# Substitutions in a minibinder against ATP synthase subunit delta

Our target was ATP synthase subunit delta from Bacillales: MSSGVAKRYARALFEVAKERGLIEQIESELKDIVAAVESNQELGKILTHNQISIESKEQLLKDLFGAHVAAETLNFLSVLIDNGREHELGEIATAYVAMANEARGVADAVVTTAKPLGEEEVNELAAQFGKKVNKTLRVQTVVDPAILGGVVVRIGDRLYDGSIKRKLEQFAHQ

The starting binder was: QLPFVSIAPLAAVVARVVREVDGDPKLAKRMADAVLADPSAFDDFFAFIDRHPAFAHEGSDNEEDIRRRIRYGRRQ

Predicted starting complex, target first:
Amino acid sequence: MSSGVAKRYARALFEVAKERGLIEQIESELKDIVAAVESNQELGKILTHNQISIESKEQLLKDLFGAHVAAETLNFLSVLIDNGREHELGEIATAYVAMANEARGVADAVVTTAKPLGEEEVNELAAQFGKKVNKTLRVQTVVDPAILGGVVVRIGDRLYDGSIKRKLEQFAHQ
Amino acid sequence: QLPFVSIAPLAAVVARVVREVDGDPKLAKRMADAVLADPSAFDDFFAFIDRHPAFAHEGSDNEEDIRRRIRYGRRQ
């Protein structure tokens, strides 16, 4: 669950993106920026370091991302740096993605199985559970042999646990 | 696709910050060259700047102001 501050920044960005027809573009750009910051320890340290000036941080962001993102995205990053909210970037991106998904009628789903699924099997599960929740599902698959068999599907805060592990646990509590 | 984070912009910010806090362009160049050669030299850079005062922030979380700044950029 994102913080109230993170939701405020995400809503501000989403509303500008919506009015300018950039919802999906800015979503993709935010995901890329978050991934870059999370994958590079030194970049993350620089951006959050209190002894590095706002101007230096903003110049770095311009040098790294300025040619690859919308002006609105670069402006948003500058707002975070100016306001001392750069540490909120990940939660803000999560909240923005949720707003974009709601606008599209899309939900993220995690499908866990004991063995890897084929593409056709994934598509069939996506369609089945999409019907159950009246949304188009964007599916991520996870392999976890510990469930022994069956399928566990998580959509937001909803869990559909059809694993063999759960059935055995239920028998054990007779 | 993920953007690549190259070392060159990171080394440039090292030089910029060292000049900003110390004023010595030779030190700034040496520290930037050190991180270009070996990323572990960032530890020396962070230790160097940790001794300097923190910068203050003056912005606010006002949502209308945030939207305006996203639309139009930094206020003149």
């Amino acid at each position: 669950m994102s913080s109230g501050v993170a939701k405020r920044y995400a809503r501000a960005l989403f509303e500008v993106a919506k009015e300018r027809g950039l919802i999906e573009q800015i979503e993709s750009e935010l995901k890329d920026i978050v991934a870059a910051v999370e994958s590079n320890q030194e970049l993350g340290k620089i951006l959050t370091h209190n002894q590095i000036s706002i101007e230096s941080k903003e110049q770095l962001l311009k040098d790294l991302f300025g040619a690859h993102v919308a002006a609105e995205t670069l402006n948003f990053l500058s707002v975070l740096i100016d306001n001392g909210r750069e540490h909120e970037l990940g939660e803000i991106a999560t909240a923005y993605v949720a707003m974009a998904n709601e606008a599209r009628g899309v939900a993220d789903a995690v499908v866990t199985t004991a063995k890897p699924l084929g593409e056709e099997e994934v598509n069939e599960l996506a369609a089945q559970f999409g019907k159950k929740v009246n949304k188009t599902l964007r599916v991520q698959t996870v392999v976890d042999p510990a469930i022994l068999g069956g399928v566990v599907v998580r959509i937001g805060d909803r869990l559909y646990d059809g694993s063999i592990k759960r059935k055995l646990e239920q028998f054990a509590h007779q | 696709q993920l953007p690549f984070v190259s070392i060159a912009p990171l080394a440039a910010v090292v030089a910029r910050v060292v000049r900003e806090v110390d004023g010595d362009p030779k030190l700034a160049k040496r520290m930037a060259d050190a991180v270009l050669a070996d990323p572990s030299a960032f530890d020396d850079f962070f230790a160097f700047i940790d001794r300097h005062p923190a910068f203050a922030h003056e912005g606010s979380d006002n949502e209308e102001d945030i939207r305006r700044r996203i639309r139009y950029g930094r206020r003149q």

All structures and binding effects here were computed, and none was tested experimentally.

## F45M + F55L

Binder F45 rested against target I52, while loop residue F55 lay along target Q51, I52 and S53. Scored against the starting design, our first incumbent, this mutant was predicted to bind worse. M45 only grazed I52, and L55 lost it, suggesting that the rings covered this hydrophobic spot better.

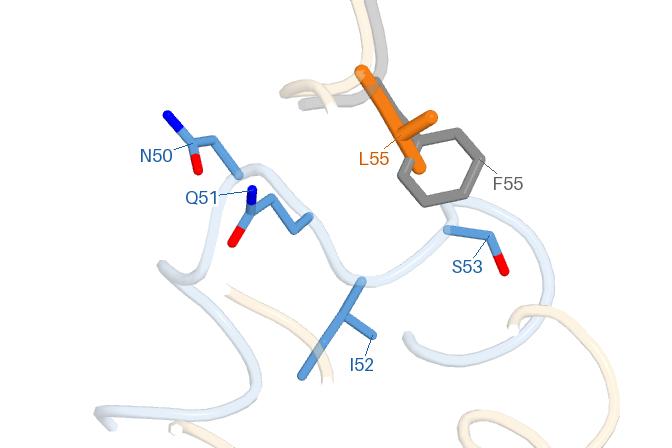
F55L, with the old side chain gray, the new one orange and target N50 to S53 blue. Dashes in these pictures mark polar contacts in a single prediction; the description keeps to bonds found in a majority of the models.

## P3K + E63N

Binder P3 touched target D32, and E63 formed a salt bridge with target R11. Predicted binding was neither stronger nor weaker, so the incumbent stayed. K3 left D32, and N63 gave up the bridge. Relieving repulsion from nearby target E15 may have compensated.

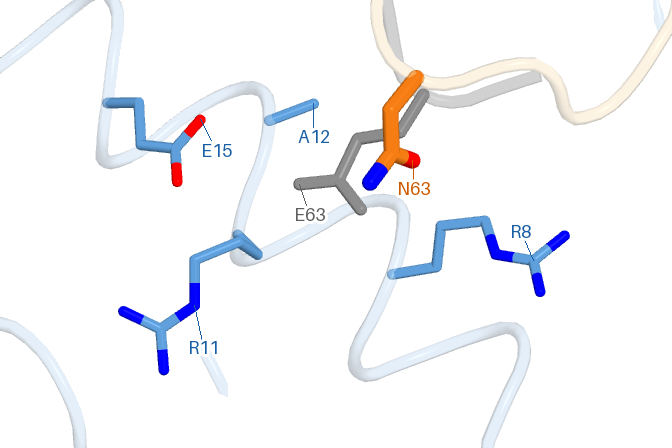
E63N beside target R8, R11, A12 and E15.

## P3D + E20N

Here binder P3, against target D32, changed alongside E20, which hydrogen-bonded to target S53 and S56. With both substitutions, the complex was expected to be less stable. D3 found no steady partner, and N20 lost both bonds, perhaps because asparagine was too short.

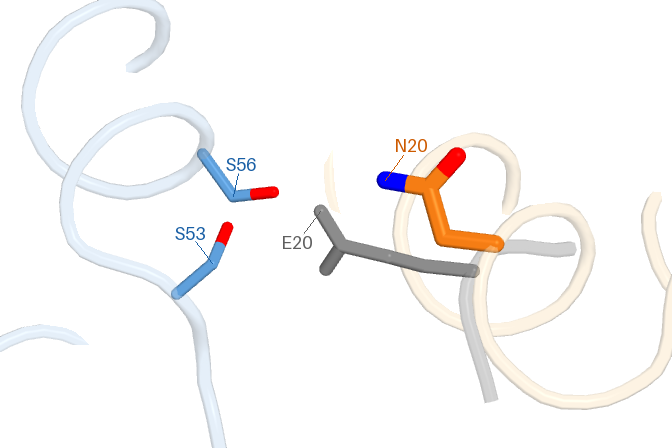
E20N with target S53 and S56.

## F55Y + D61E

In the binder's loop, F55 shared a backbone hydrogen bond with target N50, while D61 bonded to target R8, Y9 and R85. Predicted binding was judged better, making this mutant the incumbent. Both residues kept those bonds, and E61 now leaned on target N83. The contacts changed too little to explain the gain.

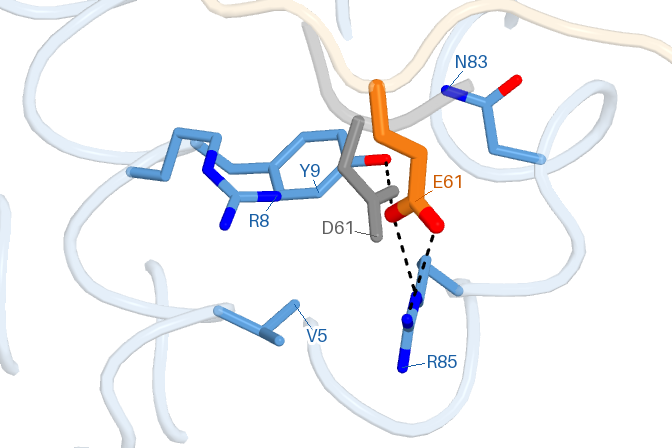
D61E among target R8, Y9, N83 and R85.

## Y55P + R69A

Binder Y55 followed target N50 to S53, and R69 paired with target D82. The predicted effect was much weaker binding. A69 lost the salt bridge, and P55 lost the backbone bond to N50, plausibly because proline has no amide hydrogen. Either loss could have mattered.

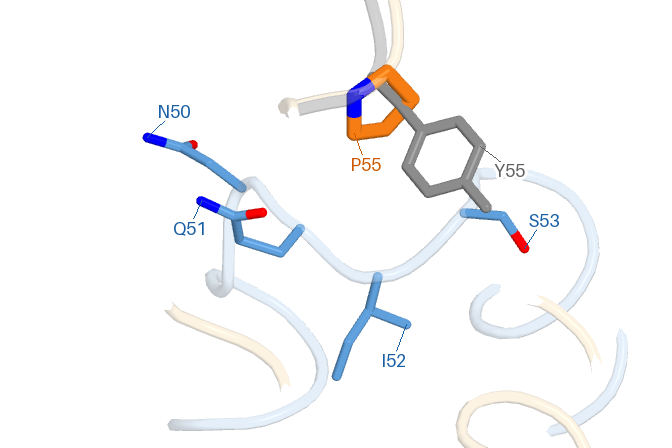
Y55P alongside target N50 to S53.

## R16S + E61W

Binder R16 lay against target S56 and Q59, while E61 engaged target Y9 and R85. Given these substitutions, the modelled complex was far less stable. S16 merely brushed S56, and W61 lost the hydrogen bonds and salt bridge. A bulky, neutral ring probably made a poor replacement for the acid.

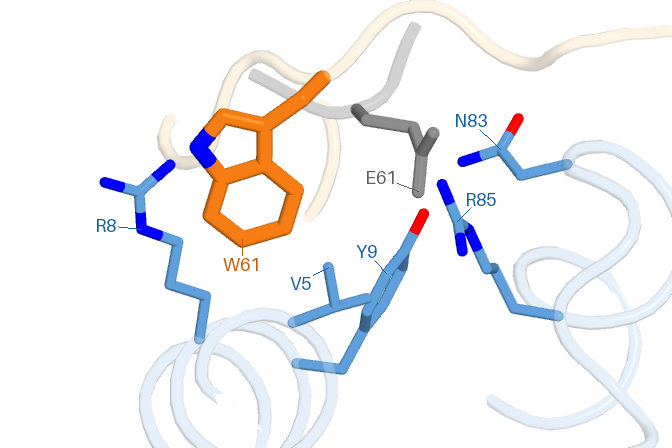
E61W near target R8, Y9, N83 and R85.

## F42R + I70R

Binder F42 touched target E42, and I70, on the last helix, nestled among target A12, L13, V16 and F76. Against the incumbent, computed binding came out far worse. The mutant could not be placed reliably, leaving its contacts unknown. Burying a charge in that hydrophobic patch was one plausible cause.

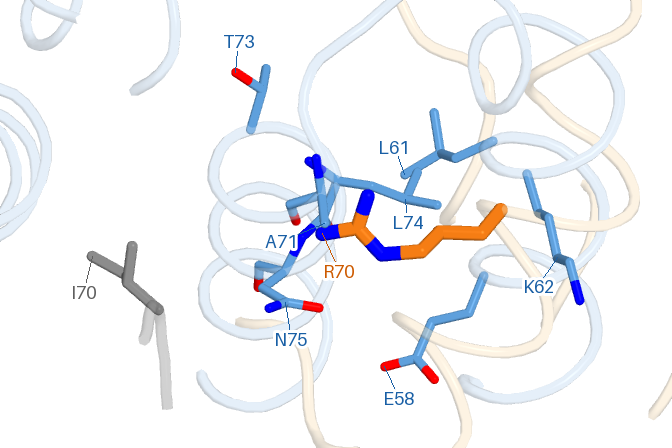
I70R overlaid on the incumbent's pose, with target residues including E58, L61, L74 and N75.

## E61W + E63F

These two binder acids formed salt bridges with target R85 and R11, respectively. Replacing them was predicted to weaken binding. W61 settled against target R8 and Y9, and F63 against R11, A12 and E15, but that packing apparently did not repay the lost charge pairs.

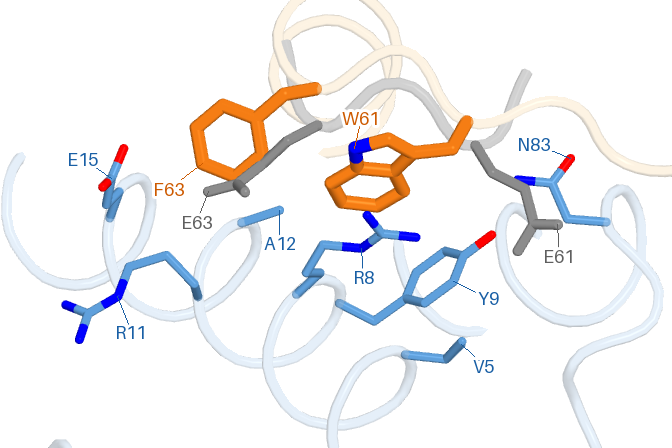
E61W and E63F with target R8, Y9, R11, A12 and E15.

## Y55T + E61D

Back in the loop, binder Y55 covered target Q51 to S53, and E61 reached target R85. With this pair substituted, the complex was predicted to be much less stable. D61 retained the salt bridge. T55 still bonded to target N50 but no longer covered Q51 and I52, making the missing ring the likelier cause.

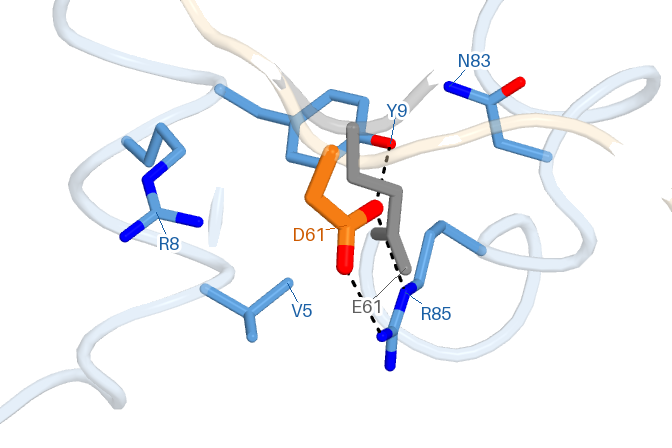
E61D beside target R8, Y9, N83 and R85.

## V13A + I49A

On the binder's first helix, V13 touched target I46, S56 and L60; on its third, I49 touched target H49 and I52. Modelled binding was judged better, and the mutant became the incumbent. A13 kept only L60, A49 skimmed the surface, and binder R16 gained a salt bridge to target D63. Smaller side chains may have let the helices settle differently.

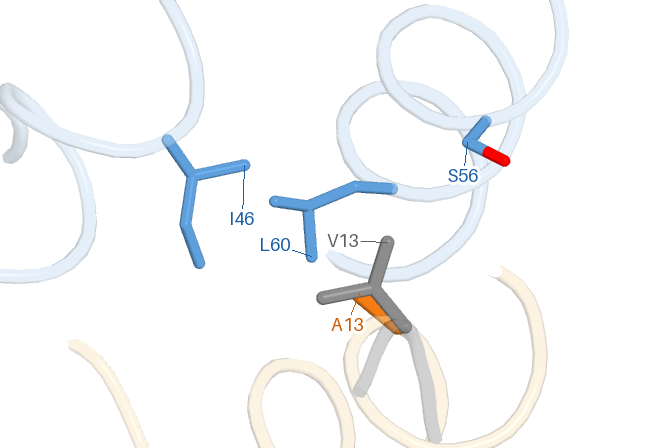
V13A facing target I46, S56 and L60.

## A54F + E61W

Binder A54 sat against target N50, while E61 bonded to target Y9 and R85. The predicted result was weaker binding. F54 added contact with target Q51, but W61 only rested on target R8. Every mutant carrying W61 had lost the R85 bridge and fared worse, suggesting that the acid mattered.

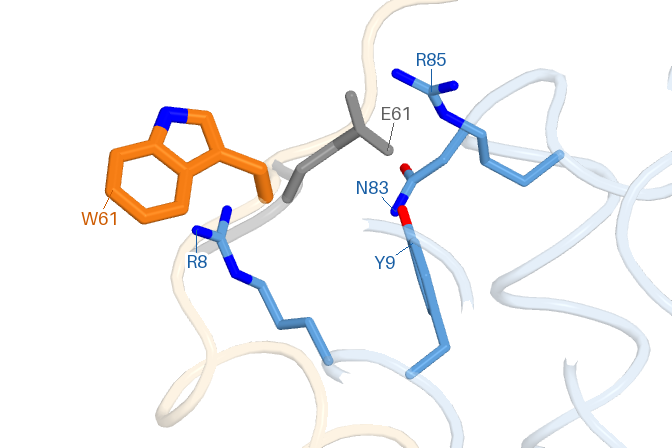
E61W with target R8, Y9, N83 and R85.

## H52Y + E61D

Binder H52 bonded through its backbone to target Q51, and E61 paired with target R85. With both replaced, the complex was expected to be about as stable as before, and the incumbent remained. Y52 and D61 preserved those interactions. Either acid seemed acceptable, which pointed again to Y55T for the earlier large loss.

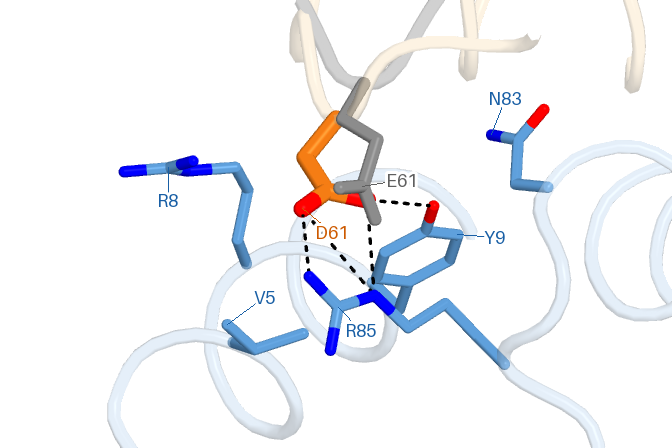
E61D amid target R8, Y9, N83 and R85.

## P9L + V21R

In the binder's first helix, P9 touched target L64, while V21 had no steady target partner. Predicted binding was rated better, giving us a new incumbent. L9 reached both target D63 and L64, and R21 hydrogen-bonded to the backbone of target Q51. Either longer side chain could have helped by extending the interface.

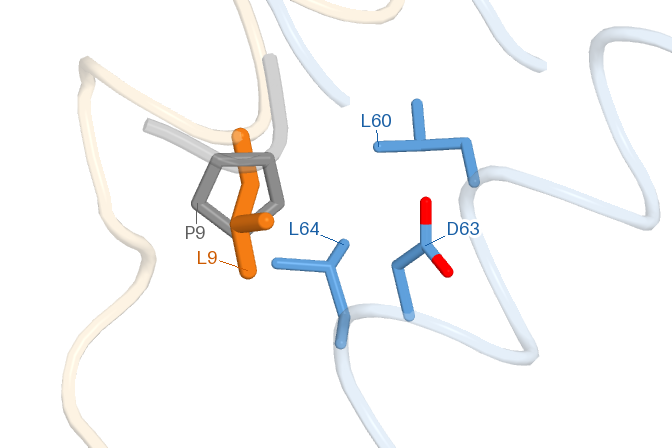
P9L against target L60, D63 and L64.

## Q1P + H52Y

Binder Q1 only grazed target D32 and H68, while H52 made its backbone bond to target Q51. The computed effect on binding was negligible, so neither substitution was kept. P1 remained peripheral, and Y52 preserved a bond that presumably needed no particular side chain.

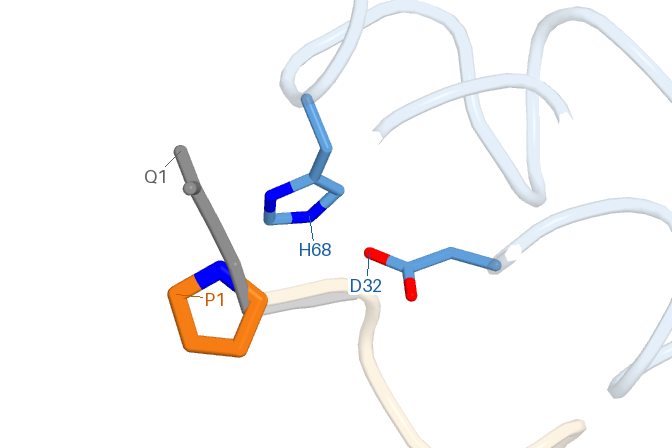
Q1P near target D32 and H68.

## E63D + I70Y

Binder E63 paired with target R11, and I70 occupied the hydrophobic patch around target L13 and F76. With these substitutions, the modelled complex was about equally stable, and the incumbent stood. D63 paired with target R8 instead, while Y70 stayed in the patch and bonded to the backbone of target Y9. The chemistry that mattered was apparently conserved.

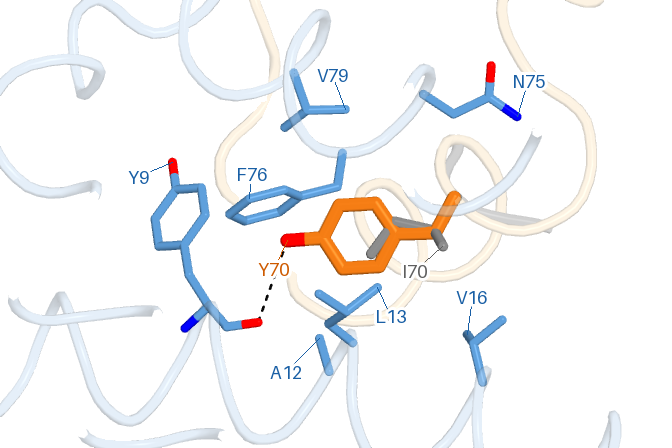
I70Y among target Y9, A12, L13, V16, F76 and V79.

## F55Y + D61E + V13A + I49A + P9L + V21R

The best design carried these six substitutions and was predicted to bind far better than the start: QLPFVSIALLAAAVARVVRERDGDPKLAKRMADAVLADPSAFDDFFAFADRHPAYAHEGSENEEDIRRRIRYGRRQ

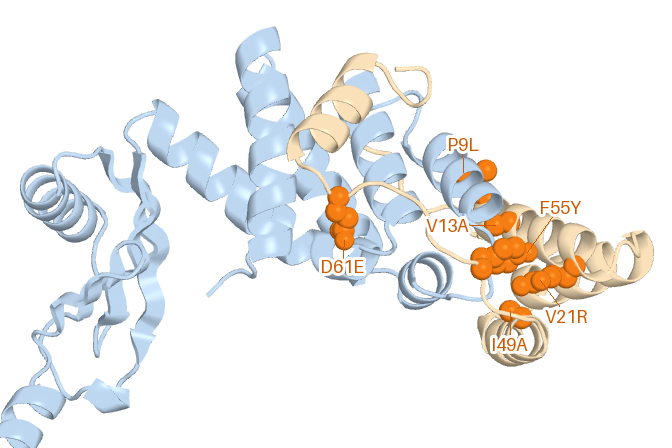
The final complex, with the target pale blue, the binder pale orange and substituted side chains as orange spheres.

So what did this target want? In the binder's loop, the predictions favored an aromatic residue at 55, covering target Q51 to S53 with its backbone bonded to N50, and an acid at 61 facing target Y9 and R85. At binder position 70, they accepted isoleucine or tyrosine against the hydrophobic patch.

On the binder's other helices, they favored leucine at 9, arginines at 16 and 21, glutamate at 20, and small residues at 13 and 49. They disfavored mutants that removed the ring at 55, put tryptophan at 61 or placed arginine at 70. Because substitutions always came in pairs, each single-position preference remained an inference.